Side-chain replacements in a nanobody against a copper-binding protein

The target was a copper-binding protein, or possibly one domain of it: MKTYLKPLLAALALTATPTLPALAHHSYSMFDMNKMIELKATVTRFKWQNPHAFIEADVAIPNGTEHWAIEMTSPNNLIQSGWKRTSLKPGDKVTLYVHPLRSGARGGSYAGVRFADGSTLGEVK

The starting nanobody, numbered sequentially like the target, was: QVQLVESGGGLVQAGGSLRLSCAASGSTSSIYYMGWYRQAPGKQRELVAAILLEAAPGYADSVKGRFTLSRDNAKNTVYLQMNSLKPEDTAVYYCNVINGGDYWGQGTQVTVSS

Structure prediction before any mutation:
């Protein structure tokens, strides 16, 4: 079939101004803040650092684990919400509540945690 | 501050391949998010692929199995390997990185002809 439209029309559309996401959703556009998922996780690293702390963890799947990264706020903000540098260590088993990445990458934004002793911080279900 | 240099766009026939690169320089040791977005004419910008720290990358449903995101941390470069290209992949592709600040490349045109 030779009625196929050549992509030259798409090249002319290069004059269209791109809409940059930074203006509307710069800091959190990659996270789906309307969803919250529950992760049964084993902590591999707790990065206590600025401008964001991170939890790295292995989440169980049928044939092993997947490595996840969870973005948190700054250490100063975390201290105000009950966190300490020592709140997590490698090997800790926790339930994490996160707003997932829209991309489906194995990561999200921290919302809450349930520790092995049953105590909690943040938003838990 | 971060500077981004995008490359690898161009014109390709359907079924072909392109590899996009986004090289970051400046305050790169603190970059924790890298992503590719695209915007076709008359459409809203959409996420294509992204990675947070060393976690597994994610992909839009429309590109899964065809596109692969990878990174070379020594070069502070993220790549988008685009295989089995289709006319609907035609768009301006933008690199995005975040280190506390949010940085965007100027975009690179990808045009897929039949």
């Amino acid at each position: 079939m030779k009625t196929y439209l050549k992509p030259l029309l798409a090249a002319l559309a290069l004059t269209a101004t791109p809409t940059l996401p930074a203006l509307a959703h710069h800091s959190y556009s990659m996270f789906d803040m309307n969803k919250m998922i529950e992760l049964k996780a084993t902590v591999t690293r707790f990065k206590w650092q600025n401008p964001h702390a991170f939890i790295e963890a292995d989440v169980a799947i049928p044939n092993g684990t997947e490595h996840w990264a969870i973005e948190m706020t700054s250490p100063n903000n975390l201290i105000q919400s009950g966190w300490k540098r020592t709140s997590l260590k490698p090997g800790d088993k926790v339930t994490l509540y996160v707003h997932p990445l829209r991309s489906g990458a194995r990561g999200g934004s921290y919302a809450g945690v349930r520790f092995a002793d049953g105590s909690t911080l943040g938003e838990v279900k | 501050q971060v500077q981004l240099v995008e490359s690898g766009g161009g014109l390709v026939q359907a079924g072909g391949s392109l590899r996009l690169s986004c090289a970051a320089s400046g305050s790169t040791s603190s970059i924790y998010y890298m992503g590719w977005y695209r915007q076709a004419p008359g459409k809203q910008r959409e996420l294509v692929a992204a990675i947070l720290l060393e976690a597994a990358p994610g992909y839009a449903d429309s590109v899964k199995g065809r596109f692969t995101l990878s990174r070379d941390n020594a070069k502070n470069t993220v790549y988008l390997q685009m295989n089995s290209l289709k006319p609907e992949d035609t768009a301006v592709y933008y690199c995005n990185v975040i280190n506390g600040g949010d940085y965007w490349g100027q975009g690179t045109q990808v045009t897929v002809s039949s």

All structures and binding effects here were computed, not measured, and may be mistaken.

Design 1. Changing the nanobody's alanine 55 to glycine and isoleucine 98 to lysine left predicted binding about unchanged. Ala55, in CDR2, had rested against target Trp68 and Arg106, whereas glycine only grazed the surface. In CDR3, Lys98 kept isoleucine's contact with target Met30. The pose shifted, and a new backbone hydrogen bond from binder Ala56 to target His67 may have offset the lost packing. The starting design remained the incumbent, the basis for further replacements.

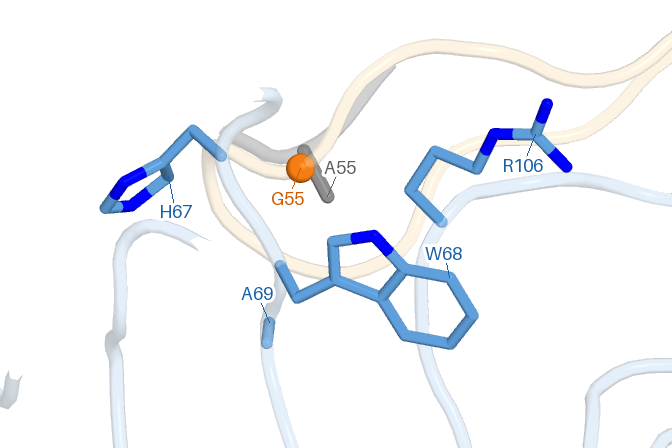
Alanine 55 to glycine, with the old side chain gray, the replacement orange, and target His67, Trp68, Ala69 and Arg106 blue. Throughout, dashed lines are the polar contacts of just the one model drawn; the text goes by what most predictions agree on, which may be fewer bonds.

Design 2. Glycine 58 to serine, in CDR2, was predicted to be severely damaging. Gly58 had lain lightly against the target loop of Ser103, Gly104 and Ala105, and with serine the nanobody could not be placed reliably. Limited room, or a backbone shape that favored glycine, might have been responsible.

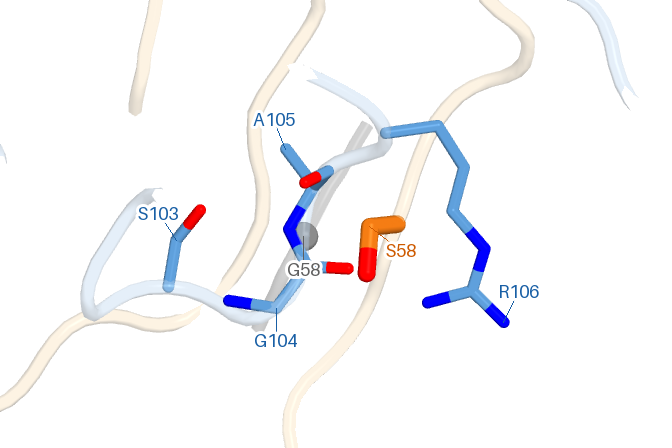
Glycine 58 to serine beside target Ser103, Gly104, Ala105 and Arg106.

Design 3. With tyrosine 32 to serine and glycine 58 to arginine, the nanobody was far less likely to bind, by the model. Tyr32, in CDR1, had hydrogen-bonded to target His52 and packed against both His52 and Phe54. Serine removed that ring while arginine added bulk beside the target loop, but no dependable structure emerged to show which mattered.

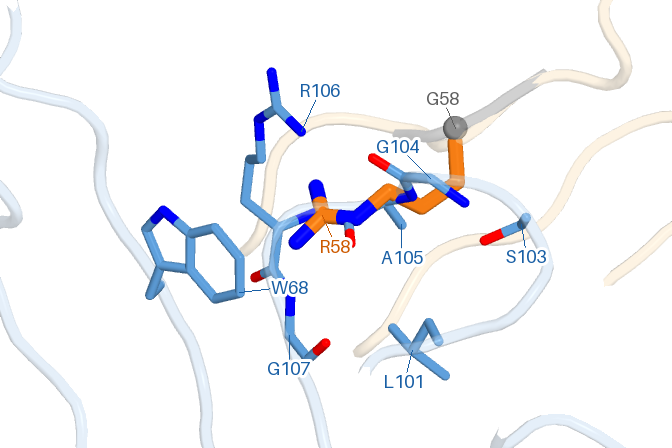
Glycine 58 to arginine, superimposed on the incumbent's pose, near target Trp68 and Ser103 through Gly107.

Design 4. Tyrosine 32 to glutamine, together with leucine 53 to aspartate, reduced predicted binding. Gln32 still met target Phe54 but lost His52. In CDR2, Leu53 had covered the nonpolar target residues Phe54 and Ala69. Aspartate kept the first contact and formed a salt bridge with target Lys47, yet both it and binder Glu54 lay near the like charge of target Glu56. The shifted pose also broke the backbone hydrogen bond between binder Tyr59 and target Ser103. One salt bridge apparently could not repay these costs.

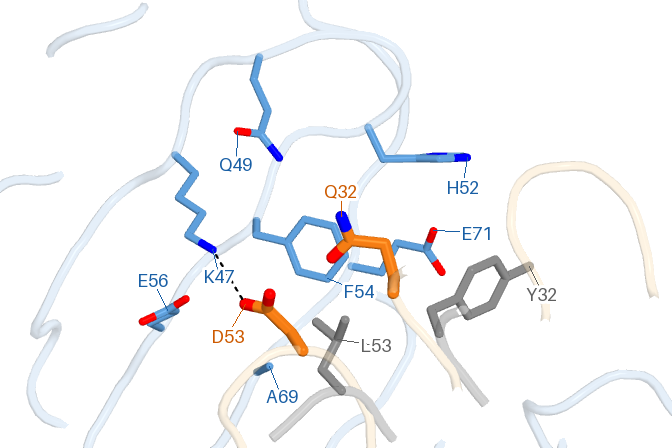
Leucine 53 to aspartate and tyrosine 32 to glutamine, with target Lys47, His52, Phe54, Glu56 and Ala69.

Design 5. Alanine 55 to aspartate and glycine 100 to asparagine sharply reduced predicted binding. Ala55 had fitted against target Trp68 and Arg106, while Gly100, in CDR3, had only brushed target Pro51. A carboxylate may have suited the methyl group's place poorly, although the modelled complex was too uncertain to implicate either replacement.

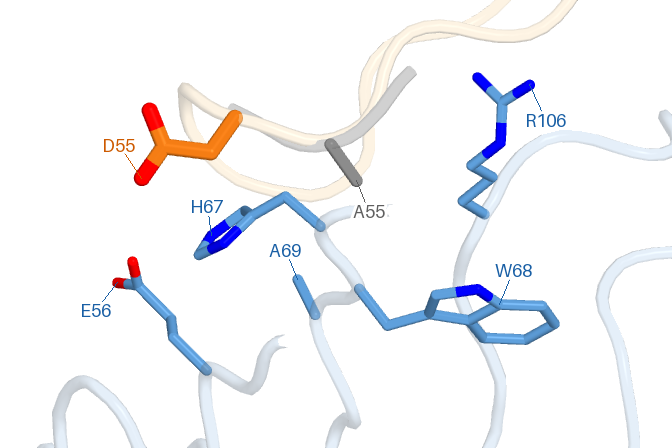
Alanine 55 to aspartate among target Glu56, His67, Trp68 and Arg106.

Design 6. Glycine 58 to lysine gave a design predicted to bind far more weakly. A long, charged side chain now stood where glycine had skimmed target Ser103 through Ala105, and no credible pose was found. As with serine, this incumbent seemed unable to accommodate the addition.

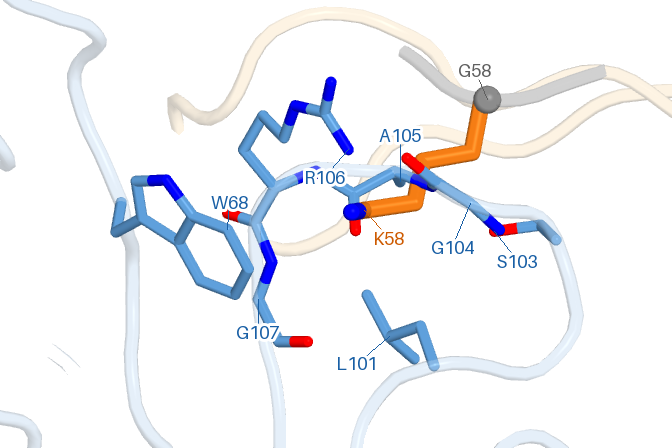
Glycine 58 to lysine, overlaid on the incumbent's pose, with target Leu101 and Ser103 through Gly107.

Design 7. The pairing of leucine 53 to phenylalanine with glutamate 54 to lysine was predicted to be highly damaging. Leu53 had packed against target Phe54 and Ala69, and binder Glu54 had scarcely reached target His67. The replacements enlarged one CDR2 side chain and reversed its neighbor's charge, but without a trustworthy structure the cause remained open.

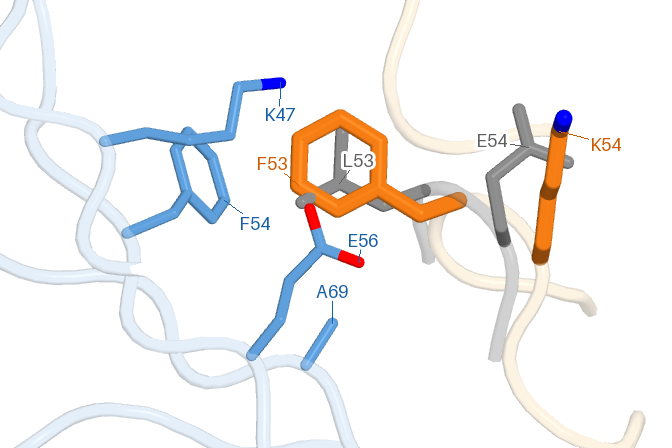
Leucine 53 to phenylalanine and glutamate 54 to lysine, near target Lys47, Phe54, Glu56 and Ala69.

Design 8. Tyrosine 33 to arginine and leucine 53 to tyrosine made binding much less likely, by the model. Tyr33, in CDR1, had leaned on target Met30, and Leu53 on target Phe54 and Ala69. Both nonpolar patches were offered more polar partners, a plausible mismatch, though the new contacts could not be established.

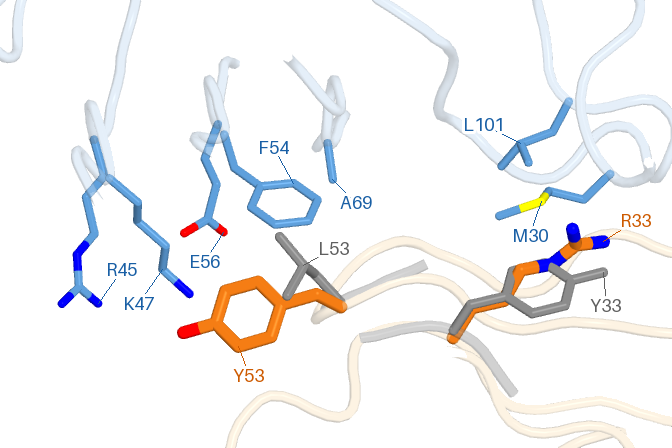
Leucine 53 to tyrosine and tyrosine 33 to arginine, placed on the incumbent's pose, with target Met30, Phe54 and Ala69.

Design 9. After tyrosine 33 to tryptophan and glycine 100 to valine, predicted binding was reduced. The larger ring kept target Met30 and reached Leu101, while valine, like glycine, hardly met target Pro51. The nanobody shifted, however, and its Ile98 lost contact with target Met30, so one contact may have come at another's expense.

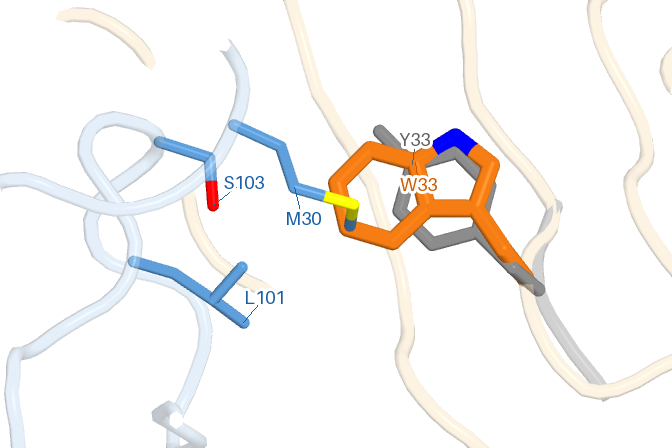
Tyrosine 33 to tryptophan, with the incumbent overlaid on the new pose, beside target Met30, Leu101 and Ser103.

Design 10. Glycine 58 to threonine was predicted to be damaging. Glycine's light contact with target Ser103 through Ala105 gave way to an uncertain pose. The penalty was smaller than with serine or lysine, a difference the contacts did not explain.

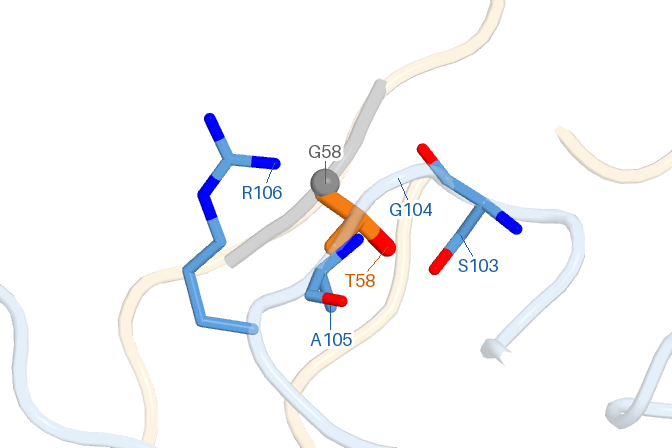
Glycine 58 to threonine, superimposed on the incumbent's pose, against target Ser103 through Arg106.

Design 11. Alanine 56 to tryptophan, in CDR2, improved predicted binding. Ala56 had packed against target Arg106 and shared a backbone hydrogen bond with it. In a shifted pose, tryptophan kept both interactions, spread over target Glu66 and His67, and added a backbone hydrogen bond to His67. The broad indole probably helped hold CDR2 against this target strand. This design became the incumbent.

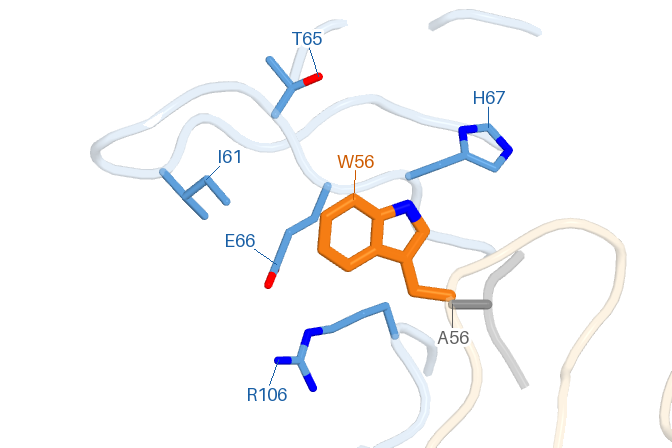
Alanine 56 to tryptophan beside target Thr65, Glu66, His67 and Arg106.

Design 12. With tyrosine 32 to threonine and glycine 58 to lysine, the nanobody was predicted to bind more weakly than the new incumbent. Threonine gave up tyrosine's packing against target His52 and Phe54. Lys58 lay along target Gly104 and Ala105, and as the pose moved, binder Tyr33 gained target Leu101 and a hydrogen bond to Ser103. Two backbone hydrogen bonds were lost, from binder Trp56 to target Arg106 and from binder Tyr59 to target Ser103, perhaps outweighing those gains.

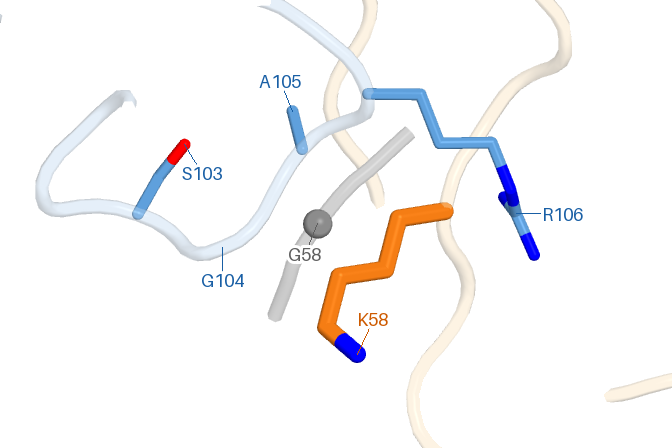
Glycine 58 to lysine alongside target Ser103, Gly104, Ala105 and Arg106.

Design 13. Glycine 58 to lysine, made alone on the Trp56 incumbent, greatly reduced predicted binding. Where glycine had sat close to target Ser103 through Ala105, lysine left no convincing arrangement. Comparison with design 12 suggested that Thr32 had softened the penalty, possibly by letting the nanobody reposition.

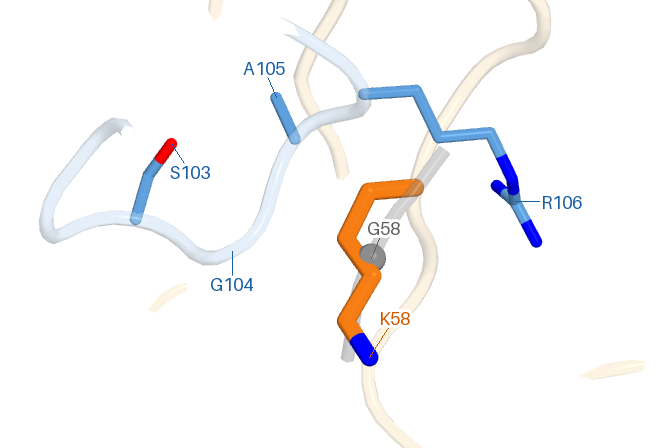
Glycine 58 to lysine at the target loop from Ser103 to Arg106.

Design 14. Leucine 52 to phenylalanine, combined with glycine 58 to lysine, was predicted to be advantageous. Leu52, in CDR2, had contacted target Ala69 and Leu101; phenylalanine also reached Met30, Phe31 and Gly107, covering more of a nonpolar patch. Lys58 packed along target Gly104 and Ala105, despite the nearby positive charge of Arg106. In the adjusted pose, binder Tyr33 hydrogen-bonded to target Ser103, while binder Trp56 let go of target Arg106. Only Phe52 distinguished this design from design 13, so it accounted for the recovery, though whether lysine itself helped was unknown. Both replacements passed into the incumbent.

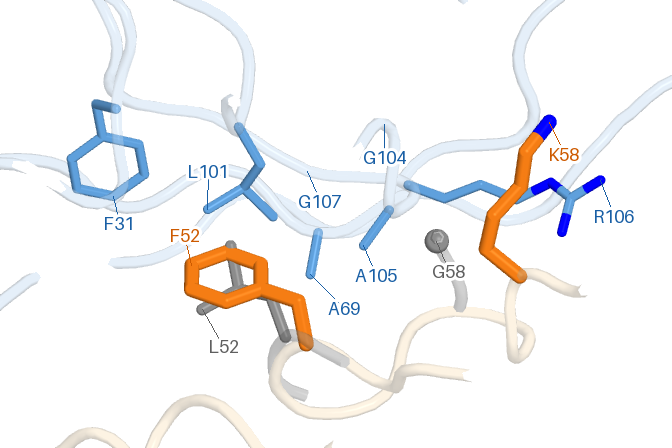
Leucine 52 to phenylalanine and glycine 58 to lysine, with target Phe31, Ala69, Leu101 and Gly104 through Gly107.

Design 15. Isoleucine 98 to valine and glycine 101 to phenylalanine, both in CDR3, left the nanobody far less likely to bind, by the model. Ile98 had packed against target Met30, and Gly101 had lacked a steady partner. After a shift in pose, Val98 merely grazed target Arg45 and Lys47, Phe101 only brushed that arginine, and binder Tyr33 lost its packing against target Ser103. The added ring may have displaced CDR3, but it was not tested alone.

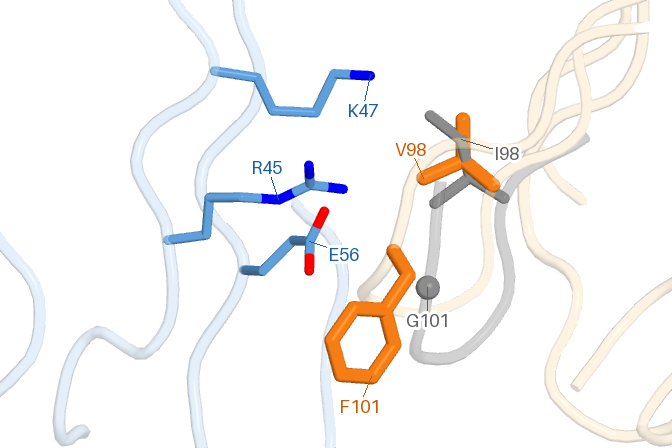
Isoleucine 98 to valine and glycine 101 to phenylalanine, with the incumbent overlaid on the new pose, near target Arg45, Lys47 and Glu56.

Design 16. Tyrosine 33 to tryptophan was predicted to be very damaging. Tyrosine had packed against and hydrogen-bonded to target Ser103, whereas tryptophan met target His52 and Phe54 in a different pose altogether. The bulkier ring, lacking a hydroxyl, apparently could not fill tyrosine's role.

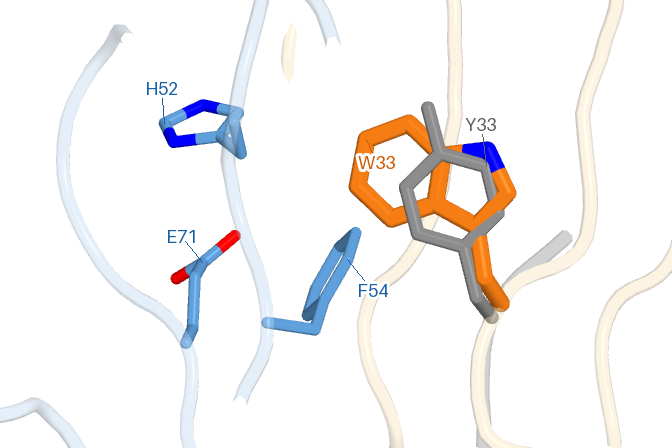
Tyrosine 33 to tryptophan, with the incumbent superimposed on the new pose, beside target His52, Phe54 and Glu71.

Design 17. Leucine 53 to asparagine and lysine 58 to tyrosine produced a design predicted to bind much more weakly. Asparagine put a polar amide where leucine had covered target Phe54 and Ala69, and tyrosine put a rigid ring where flexible lysine had followed target Gly104 and Ala105. Either could have been at fault, and the model settled on no reliable complex.

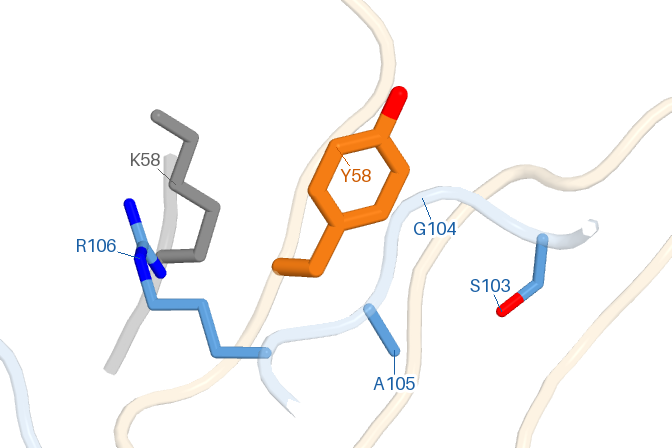
Lysine 58 to tyrosine next to target Ser103 through Arg106.

Design 18. Tyrosine 32 to threonine and isoleucine 98 to valine improved predicted binding. Tyr32 had by then been resting against target Met30 and Glu71, which threonine only skimmed, while Val98 preserved isoleucine's contact with Met30. These contacts did not explain the gain, although smaller side chains may have eased crowding around the methionine. Both replacements were kept.

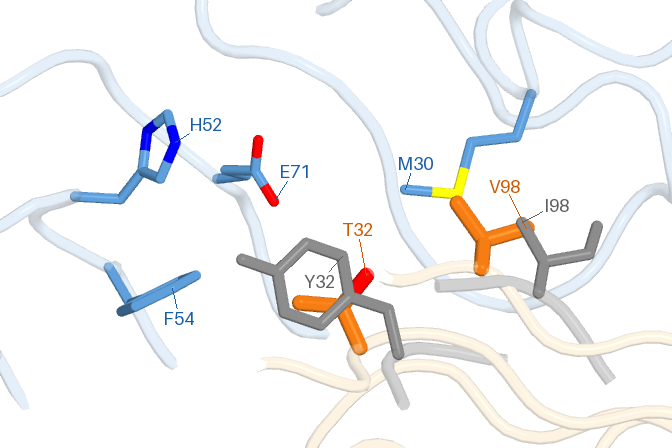
Tyrosine 32 to threonine and isoleucine 98 to valine, with target Met30, His52, Phe54 and Glu71.

Design 18 was the best overall, with a confidently modelled interface and predicted binding far better than at the start. It carried Thr32, Phe52, Trp56, Lys58 and Val98: QVQLVESGGGLVQAGGSLRLSCAASGSTSSITYMGWYRQAPGKQRELVAAIFLEAWPKYADSVKGRFTLSRDNAKNTVYLQMNSLKPEDTAVYYCNVVNGGDYWGQGTQVTVSS

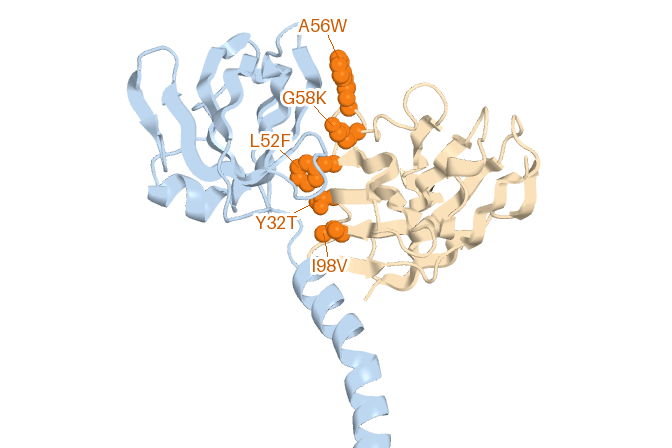
The final complex, with the target pale blue, the nanobody pale orange and side chains that differ from the start as orange spheres.

The predictions favored an interface carried mainly by CDR2: phenylalanine at binder position 52 on the target's nonpolar Met30, Phe31, Ala69 and Leu101; leucine at 53 against target Phe54; a small residue at 55; and tryptophan at 56, backbone-bonded to target His67. Around this core they favored binder Tyr33, hydrogen-bonded to target Ser103, and the compact pair Thr32 and Val98 near target Met30. They disfavored tryptophan at binder position 33 and, on the evidence of paired replacements only, polar or aromatic residues at 53 and larger residues in place of Gly100 or Gly101. Replacing binder Gly58 was disfavored except when lysine came with Phe52, so a side chain there had to be judged together with its neighbors.